Researcher: The target is a polymerase nucleotidyl transferase domain-containing protein from Planctomycetota, possibly just one domain of it: MALVCRDAIRAKYPTARIVLYGSYARGQAGPESDLDLLVLLDEDVTPEKKRIIRDMLYDIGLAEDFVISVIIRSVEKWNSPISQAMLLYRIIQQEGIQVA

The starting nanobody, numbered sequentially along its chain, is: QVQLQESGGGLVQAGGSLRLSCAVSGSISDKYVMDWYRQAPGKQRELVASLLSSGITGYADSVKGRFTITRDNAKNTVYLQMNSLKPEDTAVYYCHAVVSRRGGGREYDFYWGQGTQVTVSS

Modelled complex:
Amino acid sequence: MALVCRDAIRAKYPTARIVLYGSYARGQAGPESDLDLLVLLDEDVTPEKKRIIRDMLYDIGLAEDFVISVIIRSVEKWNSPISQAMLLYRIIQQEGIQVA
Amino acid sequence: QVQLQESGGGLVQAGGSLRLSCAVSGSISDKYVMDWYRQAPGKQRELVASLLSSGITGYADSVKGRFTITRDNAKNTVYLQMNSLKPEDTAVYYCHAVVSRRGGGREYDFYWGQGTQVTVSS
């Protein structure tokens, strides 16, 4: 699932990095677990770019009857001191799987 | 009860080929997503290949063009054909299935195989 999501996103944002995290990355996904993805763009993240990516992932999830939860950040903001202090950053560092 | 059993691992020289199998037994819905993961000692688990219920596939960049995931519905088995193997491909390979529960509602069951060792020597 995550590799197909990556391919769809990279068709429009070729340098996008995708990270799988949460219960899926830990191998502990349950019956109602979402597929949790972090998307990092090498450009500013606008409301329009968020909408485009969310629509792509919604369509993939709908076709497979699957819920995909996505967080979209620029690489620059993700690497900022503020982001590095956040719990999500720690979760990604501890358990994130690069969808390379 | 659904069970996944990997087979086909072993020792192979660099440049060689192996075909991994993931046999699915028990009561399973007609829709499932199959993933292959691998994990080398001391490394994080990697997502290697995916086959969606629709037939769409995805591959890690490190294996694109060398690995192919396919499904044989008659045998209820998913395969990972691994060509042009490299020492870096050495890992335990796991199949993982995500099965949509009948009745909809985005409820899923998740199944792991026990893993099969692949060792690629130079």
């Amino acid at each position: 699932m995550a590799l197909v999501c990556r391919d769809a996103i990279r068709a429009k944002y070729p340098t996008a990095r995708i990270v799988l995290y949460g219960s899926y990355a830990r191998g502990q996904a349950g019956p109602e677990s979402d597929l949790d993805l972090l998307v990092l763009l090498d450009e500013d993240v606008t409301p329009e770019k968020k909408r485009i990516i969310r629509d792509m992932l919604y369509d993939i999830g709908l076709a497979e009857d699957f819920v995909i939860s996505v967080i979209i950040r620029s690489v620059e903001k993700w690497n900022s001191p503020i982001s590095q202090a956040m719990l999500l950053y720690r979760i990604i560092q501890q358990e994130g799987i690069q969808v390379a | 009860q659904v069970q996944l059993q990997e087979s086909g691992g072993g020792l192979v020289q660099a440049g060689g080929s192996l075909r991994l199998s993931c046999a699915v037994s028990g009561s399973i819905s007609d829709k499932y997503v199959m993933d292959w993961y691998r994990q080398a000692p001391g490394k994080q688990r990697e997502l290697v290949a995916s086959l969606l219920s629709s037939g769409i596939t995805g591959y890690a960049d490190s294996v694109k063009g060398r690995f192919t995931i396919t499904r044989d519905n008659a045998k209820n088995t998913v395969y990972l054909q691994m060509n042009s193997l490299k020492p870096e491909d050495t890992a335990v390979y796991y199949c993982h299935a995500v099965v949509s529960r009948r009745g909809g509602g985005r409820e899923y069951d998740f199944y792991w195989g026990q893993g099969t060792q692949v060792t690629v020597s130079s």

Modeller: All structures and effects here are computed, not measured, and rest on how a prediction model rates the interface.

Researcher: What comes of asparagine in place of Gly105 and glutamine in place of Phe110, both in the binder's CDR3?

Modeller: Predicted affinity rises, and this becomes the parent, the design that further swaps build on. Phe110 packs against the target's Tyr24, Ala29 and Gly30. Glutamine keeps the Tyr24 contact and adds a backbone hydrogen bond with Gly30. Position 105 has no lasting contact either way, so 110 is the likelier cause, though the swaps aren't separated.

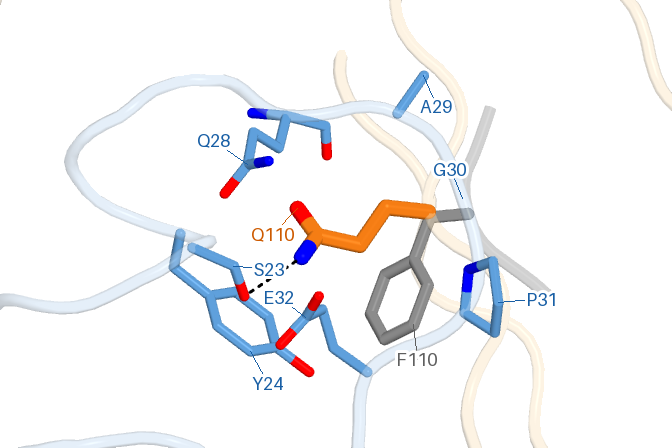
Glutamine in place of Phe110 near the target's Tyr24, Ala29 and Gly30, with the old side chain gray, the new one orange and target residues blue. Here and below, any dashes link polar atoms that lie close in one sampled model; the text follows the consensus of the predictions, so the two can differ.

Researcher: And leucine in place of Val33 in CDR1, with asparagine in place of Ser54 in CDR2?

Modeller: Predicted binding is about the same, so the parent stays. Valine rests on the target's Met1, and the longer leucine also reaches Glu64 and Phe66. Asn54 repeats serine's hydrogen bonds to the target's Glu64. The added packing brings no evident benefit.

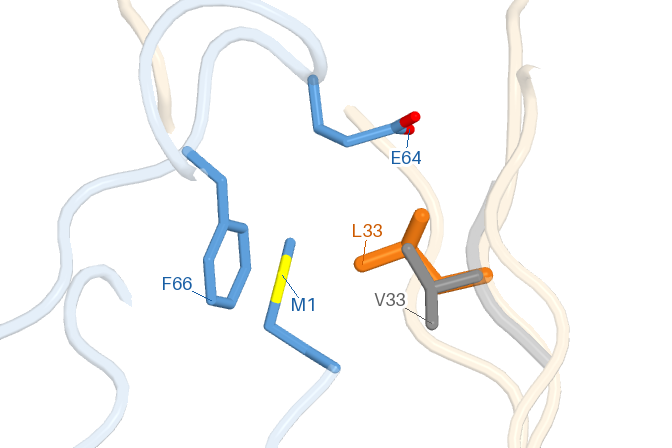
Leucine in place of Val33, with the target's Met1, Glu64 and Phe66.

Researcher: What about phenylalanine in place of Arg101 and tryptophan in place of Tyr108, in CDR3?

Modeller: Predicted affinity falls sharply. Tyr108 hydrogen-bonds to the target's backbone at Asp65, Phe66 and Val67, and tryptophan keeps only the first of those bonds. The binder's Asp35 also loses its bond to the target's Met1. Position 101 contributes little contact before or after, so I suspect the larger ring at 108 fits poorly.

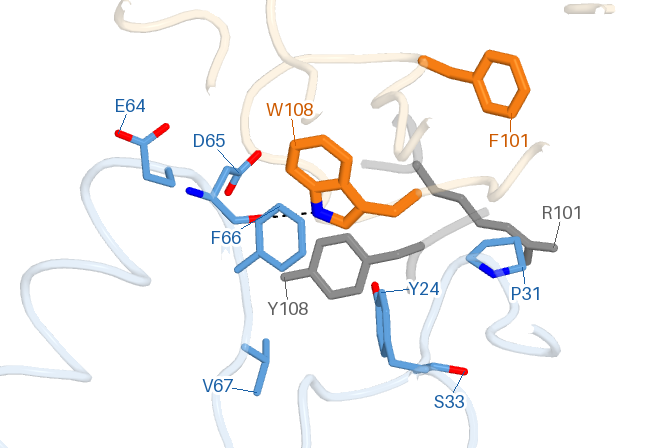
Tryptophan in place of Tyr108 and phenylalanine in place of Arg101, with the target's Pro31 and Asp65 to Val67.

Researcher: Suppose CDR2 takes alanine in place of Ser50 and phenylalanine in place of Leu52, and CDR3 lysine in place of Arg106.

Modeller: That comes out far behind in the prediction, with no reliable placement of the binder. In the parent, Ser50 hydrogen-bonds to the backbone of the target's Met1, Leu52 nestles among its Met1, Val4 and Glu64, and Arg106 lies against its Val67. The missing hydroxyl, the bulkier ring or the shorter basic side chain could each be responsible.

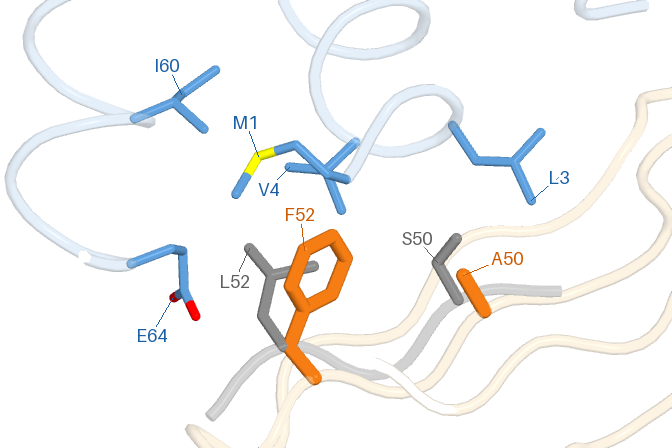
Phenylalanine in place of Leu52 and alanine in place of Ser50, near the target's Met1, Leu3, Val4 and Glu64.

Researcher: How do asparagine in place of His96 and methionine in place of Gly104 fare in CDR3?

Modeller: The prediction is essentially level, and the parent is kept. Asparagine gives up histidine's packing on the target's Tyr24, while methionine finds no stable partner where glycine only brushes the target's Asp65. The histidine contact seems dispensable.

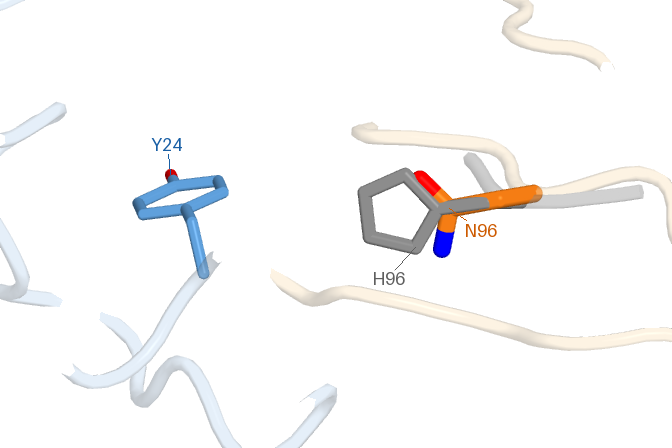
Asparagine in place of His96, beside the target's Tyr24.

Researcher: In CDR2, what does histidine in place of Ser54 do with tryptophan in place of Ile56?

Modeller: The pair is predicted to impair binding. His54 keeps a hydrogen bond to the target's Glu64 and reaches Ala63, but serine's backbone bond to Glu64 goes. Trp56 retains isoleucine's contact with the target's Val4 and adds Ile60. Despite the new contacts, two large rings may sit awkwardly in this short turn.

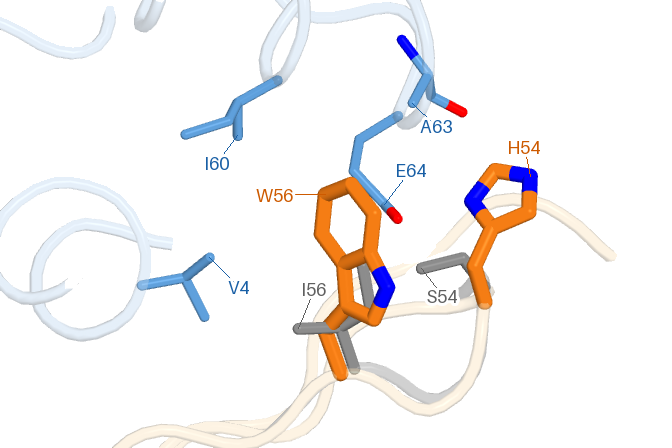
Histidine in place of Ser54 and tryptophan in place of Ile56, with the target's Val4, Ile60, Ala63 and Glu64.

Researcher: And histidine in place of Ser54 with tryptophan in place of Leu52?

Modeller: Predicted binding is much weaker, and no dependable complex emerges. His54 still allows a bound arrangement in the previous step, so suspicion falls on Trp52. It probably overfills leucine's space between the target's Met1, Val4 and Glu64.

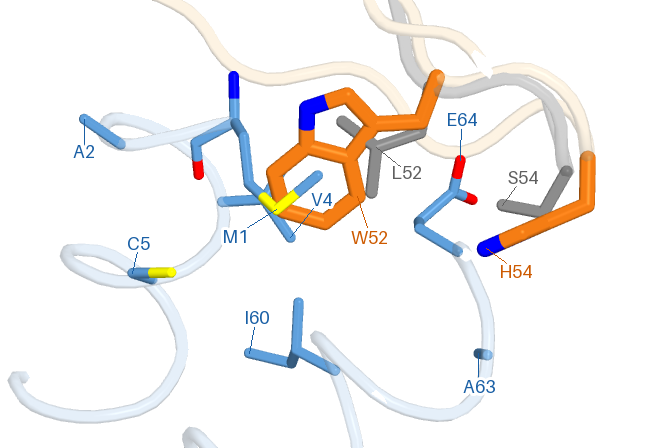
Tryptophan in place of Leu52 and histidine in place of Ser54, overlaid on the parent's pose near the target's Met1, Val4 and Glu64.

Researcher: What follows from lysine in place of Gly58 in CDR2 and alanine in place of Glu107 in CDR3?

Modeller: The variant is far inferior by the score, and its position on the target is uncertain. Gly58 lies just within reach of the target's Leu3, Val4 and Asp7, while Glu107 only grazes the target's Glu32. My inference is that a long, charged lysine can't fit against that largely hydrophobic stretch of helix.

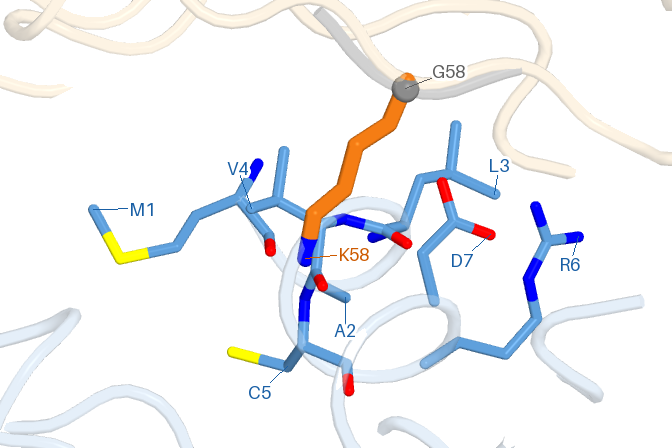
Lysine in place of Gly58, overlaid on the parent's pose near the target's Leu3, Val4 and Asp7.

Researcher: Take alanine in place of Ser53 in CDR2 and asparagine in place of Asp109 in CDR3.

Modeller: Predicted affinity holds roughly steady, so neither is carried forward. Alanine forfeits serine's hydrogen bonds to the target's Glu64. Asn109 bonds to the target's Tyr24 and packs against Gly30, where aspartate makes only light contact. The loss and gain may cancel.

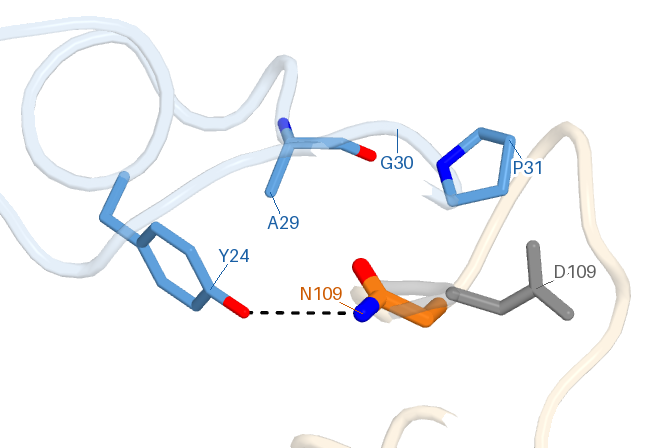
Asparagine in place of Asp109, with the target's Tyr24, Gly30 and Pro31.

Researcher: What about alanine in place of Gly58, aspartate in place of Glu107 and leucine in place of Tyr108?

Modeller: This comes out ahead in the prediction and is the new parent. Alanine's methyl turns glycine's faint contact into packing on the target's Leu3 and Val4. Leu108 still packs on the target's Asp65 and Phe66, without tyrosine's hydrogen bonds, and the binder's Lys31 gains a salt bridge to Asp65. Asp107 sits unfavorably near the like-charged target Glu32. Better hydrophobic fit may outweigh those costs, but no single swap can be credited.

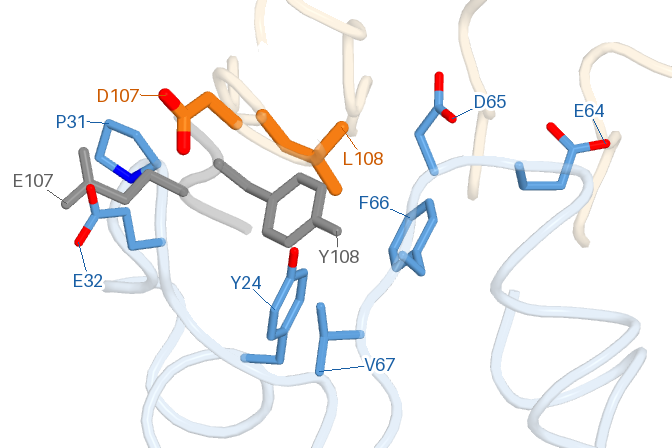
Leucine in place of Tyr108 and aspartate in place of Glu107, with the target's Glu32, Asp65 and Phe66.

Researcher: From there, how do phenylalanine in place of Tyr59 in CDR2 and proline in place of Asp107 do?

Modeller: They are predicted to improve binding, and both enter the parent. Position 59 bonds to the target's Arg6 through its backbone, which survives removal of the hydroxyl. Proline replaces the repulsion from the target's Glu32 with packing on Pro31 and Glu32. That is the more plausible source of the gain, and proline may also stiffen the loop.

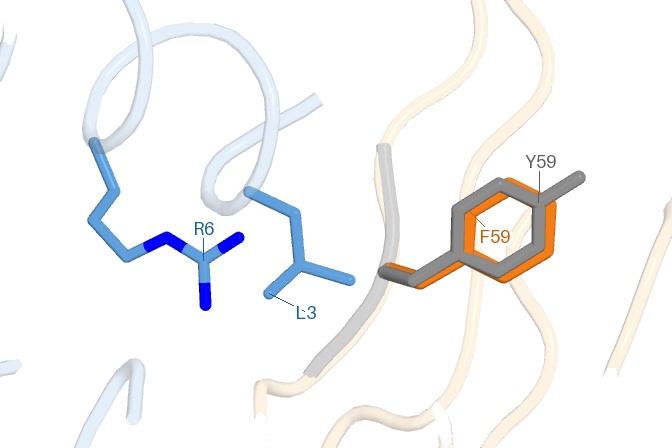
Phenylalanine in place of Tyr59, with the target's Leu3 and Arg6.

Researcher: And tyrosine in place of Leu52 with histidine in place of Gly104?

Modeller: Predicted affinity drops steeply, leaving no credible docking. Gly104 hardly meets the target and tolerates methionine in an earlier step. That points again to an aromatic ring at 52 crowding the target's Met1, Val4 and Glu64.

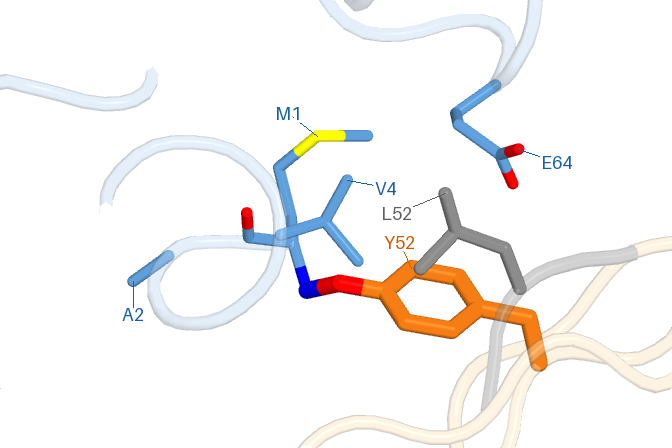
Tyrosine in place of Leu52, near the target's Met1, Val4 and Glu64.

Researcher: Consider serine in place of Thr57 and histidine in place of Phe59 in CDR2, plus glycine in place of Val98 in CDR3.

Modeller: By the score, that is greatly inferior. Position 57 stays marginal, and His59 preserves the backbone bond to the target's Arg6. The clearest change is at 98, where valine packs on the target's Phe66 and glycine scarcely reaches it. Losing that hydrophobic cover, and perhaps loosening the loop, could explain the drop.

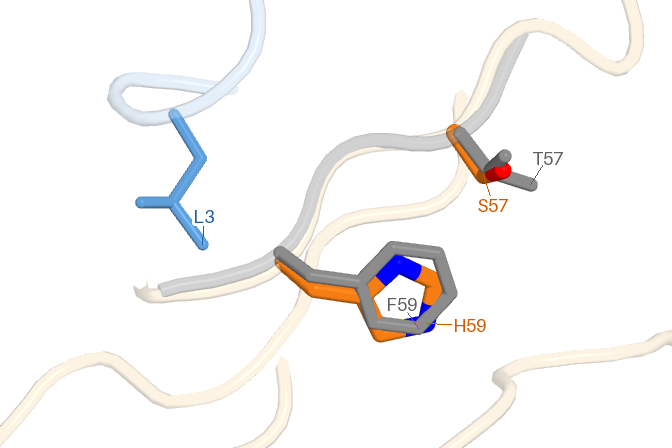
Histidine in place of Phe59 and serine in place of Thr57, with the target's Leu3.

Researcher: What happens with phenylalanine in place of Leu52 and threonine in place of Ser53?

Modeller: Predicted binding is far weaker, with no trustworthy bound structure. Threonine could in principle keep serine's hydrogen bonds to the target's Glu64. Every variant with an aromatic residue at 52 behaves this way, which implicates the ring, although it never appears alone.

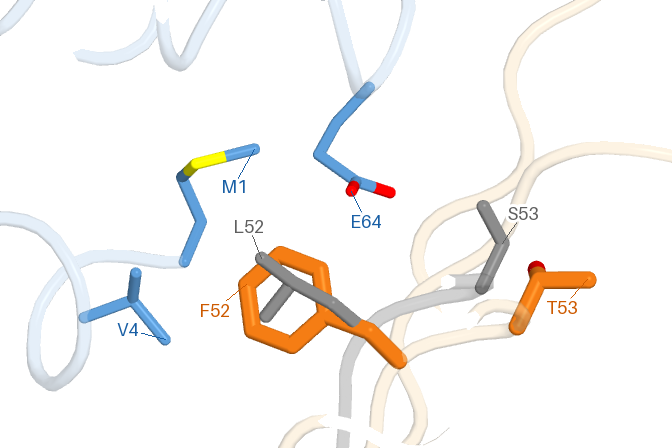
Phenylalanine in place of Leu52 and threonine in place of Ser53, near the target's Met1, Val4 and Glu64.

Researcher: How about leucine in place of Asp35 by CDR1, lysine in place of Arg101 and threonine in place of Gly104?

Modeller: The trio lands a long way behind in the prediction. Asp35 hydrogen-bonds to the backbone of the target's Met1, which leucine's side chain cannot do, and the binder's Lys31 loses its salt bridge to the target's Asp65. Positions 101 and 104 have little contact either way, so Leu35 is the likeliest cause. Still, the Met1 bond also vanishes in the level step with Ala53, so its loss may not be the whole explanation.

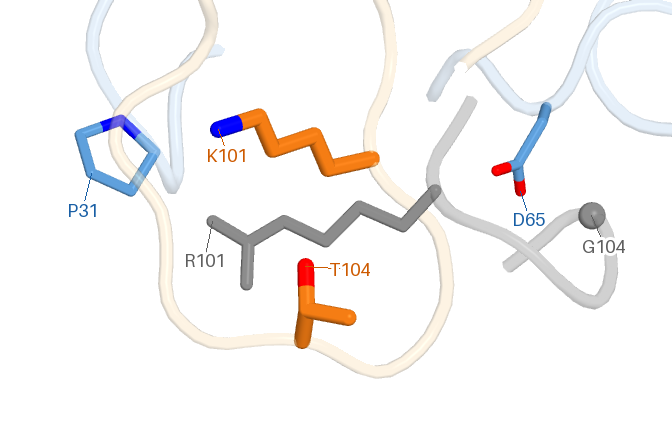
Lysine in place of Arg101 and threonine in place of Gly104, with the target's Pro31 and Asp65.

Researcher: And arginine in place of Lys31 in CDR1, isoleucine in place of Ser53 and glutamate in place of Gln110?

Modeller: Predicted affinity falls. Arginine keeps the salt bridge to the target's Asp65 but loses lysine's contacts with Ala63 and Glu64. Ile53 retains the backbone bond to the target's Glu64 but has no hydroxyl to offer. Glu110 shifts toward the target's Gly27 and Ala29, giving up glutamine's packing and hydrogen bond with Tyr24. The cost may be shared.

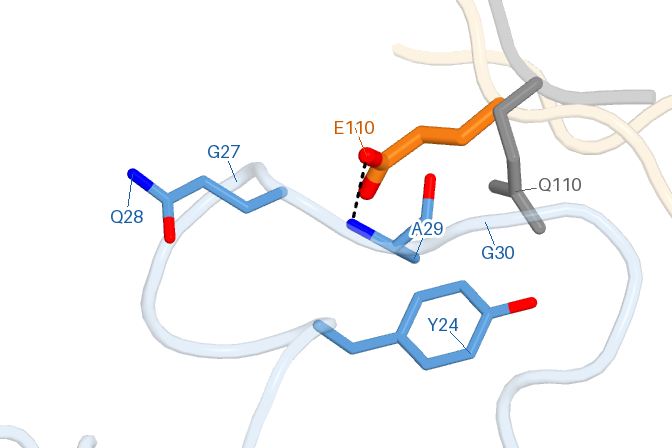
Glutamate in place of Gln110, with the target's Tyr24, Gly27, Ala29 and Gly30.

Researcher: What do phenylalanine in place of Ser50 and leucine in place of Ala58 give?

Modeller: They are predicted to impair binding severely, and the binder sits differently. Ser50 bonds to the target's Met1 backbone and packs on Leu3, while Ala58 fits against Leu3 and Val4. Both replacements meet the target's Ala8 instead, suggesting that the original site has no room for their combined bulk.

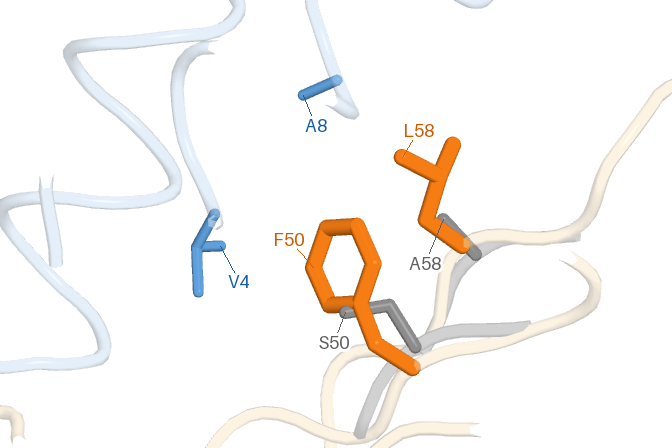
Phenylalanine in place of Ser50 and leucine in place of Ala58, with the parent overlaid on the variant's pose near the target's Val4 and Ala8.

Researcher: Which design is best overall?

Modeller: The one carrying Ala58, Phe59, Asn105, Pro107, Leu108 and Gln110. It comes out far ahead of the start in the prediction, with a confidently modelled interface: QVQLQESGGGLVQAGGSLRLSCAVSGSISDKYVMDWYRQAPGKQRELVASLLSSGITAFADSVKGRFTITRDNAKNTVYLQMNSLKPEDTAVYYCHAVVSRRGGNRPLDQYWGQGTQVTVSS

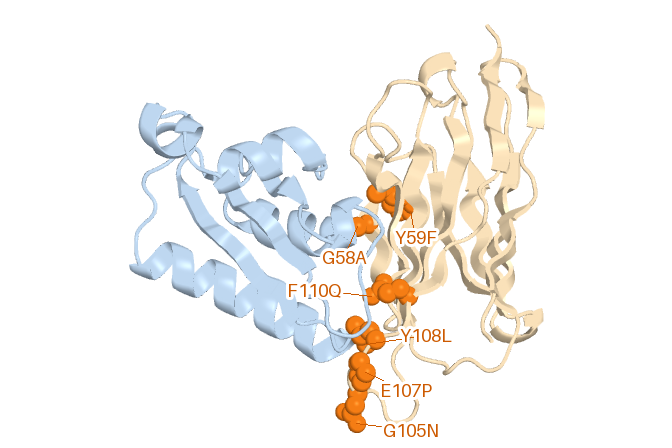
The final complex, with the target pale blue, the binder pale orange and side chains that differ from the start as orange spheres.

Researcher: So what does this target want from a binder?

Modeller: Against the target's Met1, Leu3 and Val4, the predictions favor a close fit from compact binder side chains: polar Asp35 and Ser50 for the backbone, and hydrophobic Leu52 and Ala58 for packing. The acidic Glu64 and Asp65 of the target suit the binder's Ser53, Ser54 and Lys31, while its Phe66 is covered by aliphatic Val98 and Leu108. Neutral residues are favored along the target's Tyr24 to Glu32, with Gln110 bonding to Tyr24 and Pro107 against Pro31 and Glu32. The binder's Asp61 forms salt bridges with the target's Arg6 and Arg10 in the model, though no step tests it.

The predictions argue against aromatics at binder position 52, bulk at 50 or 58, leucine at 35, glycine at 98, tryptophan at 108 and probably an acid at 107. Since every step combines swaps, each of these preferences remains an inference.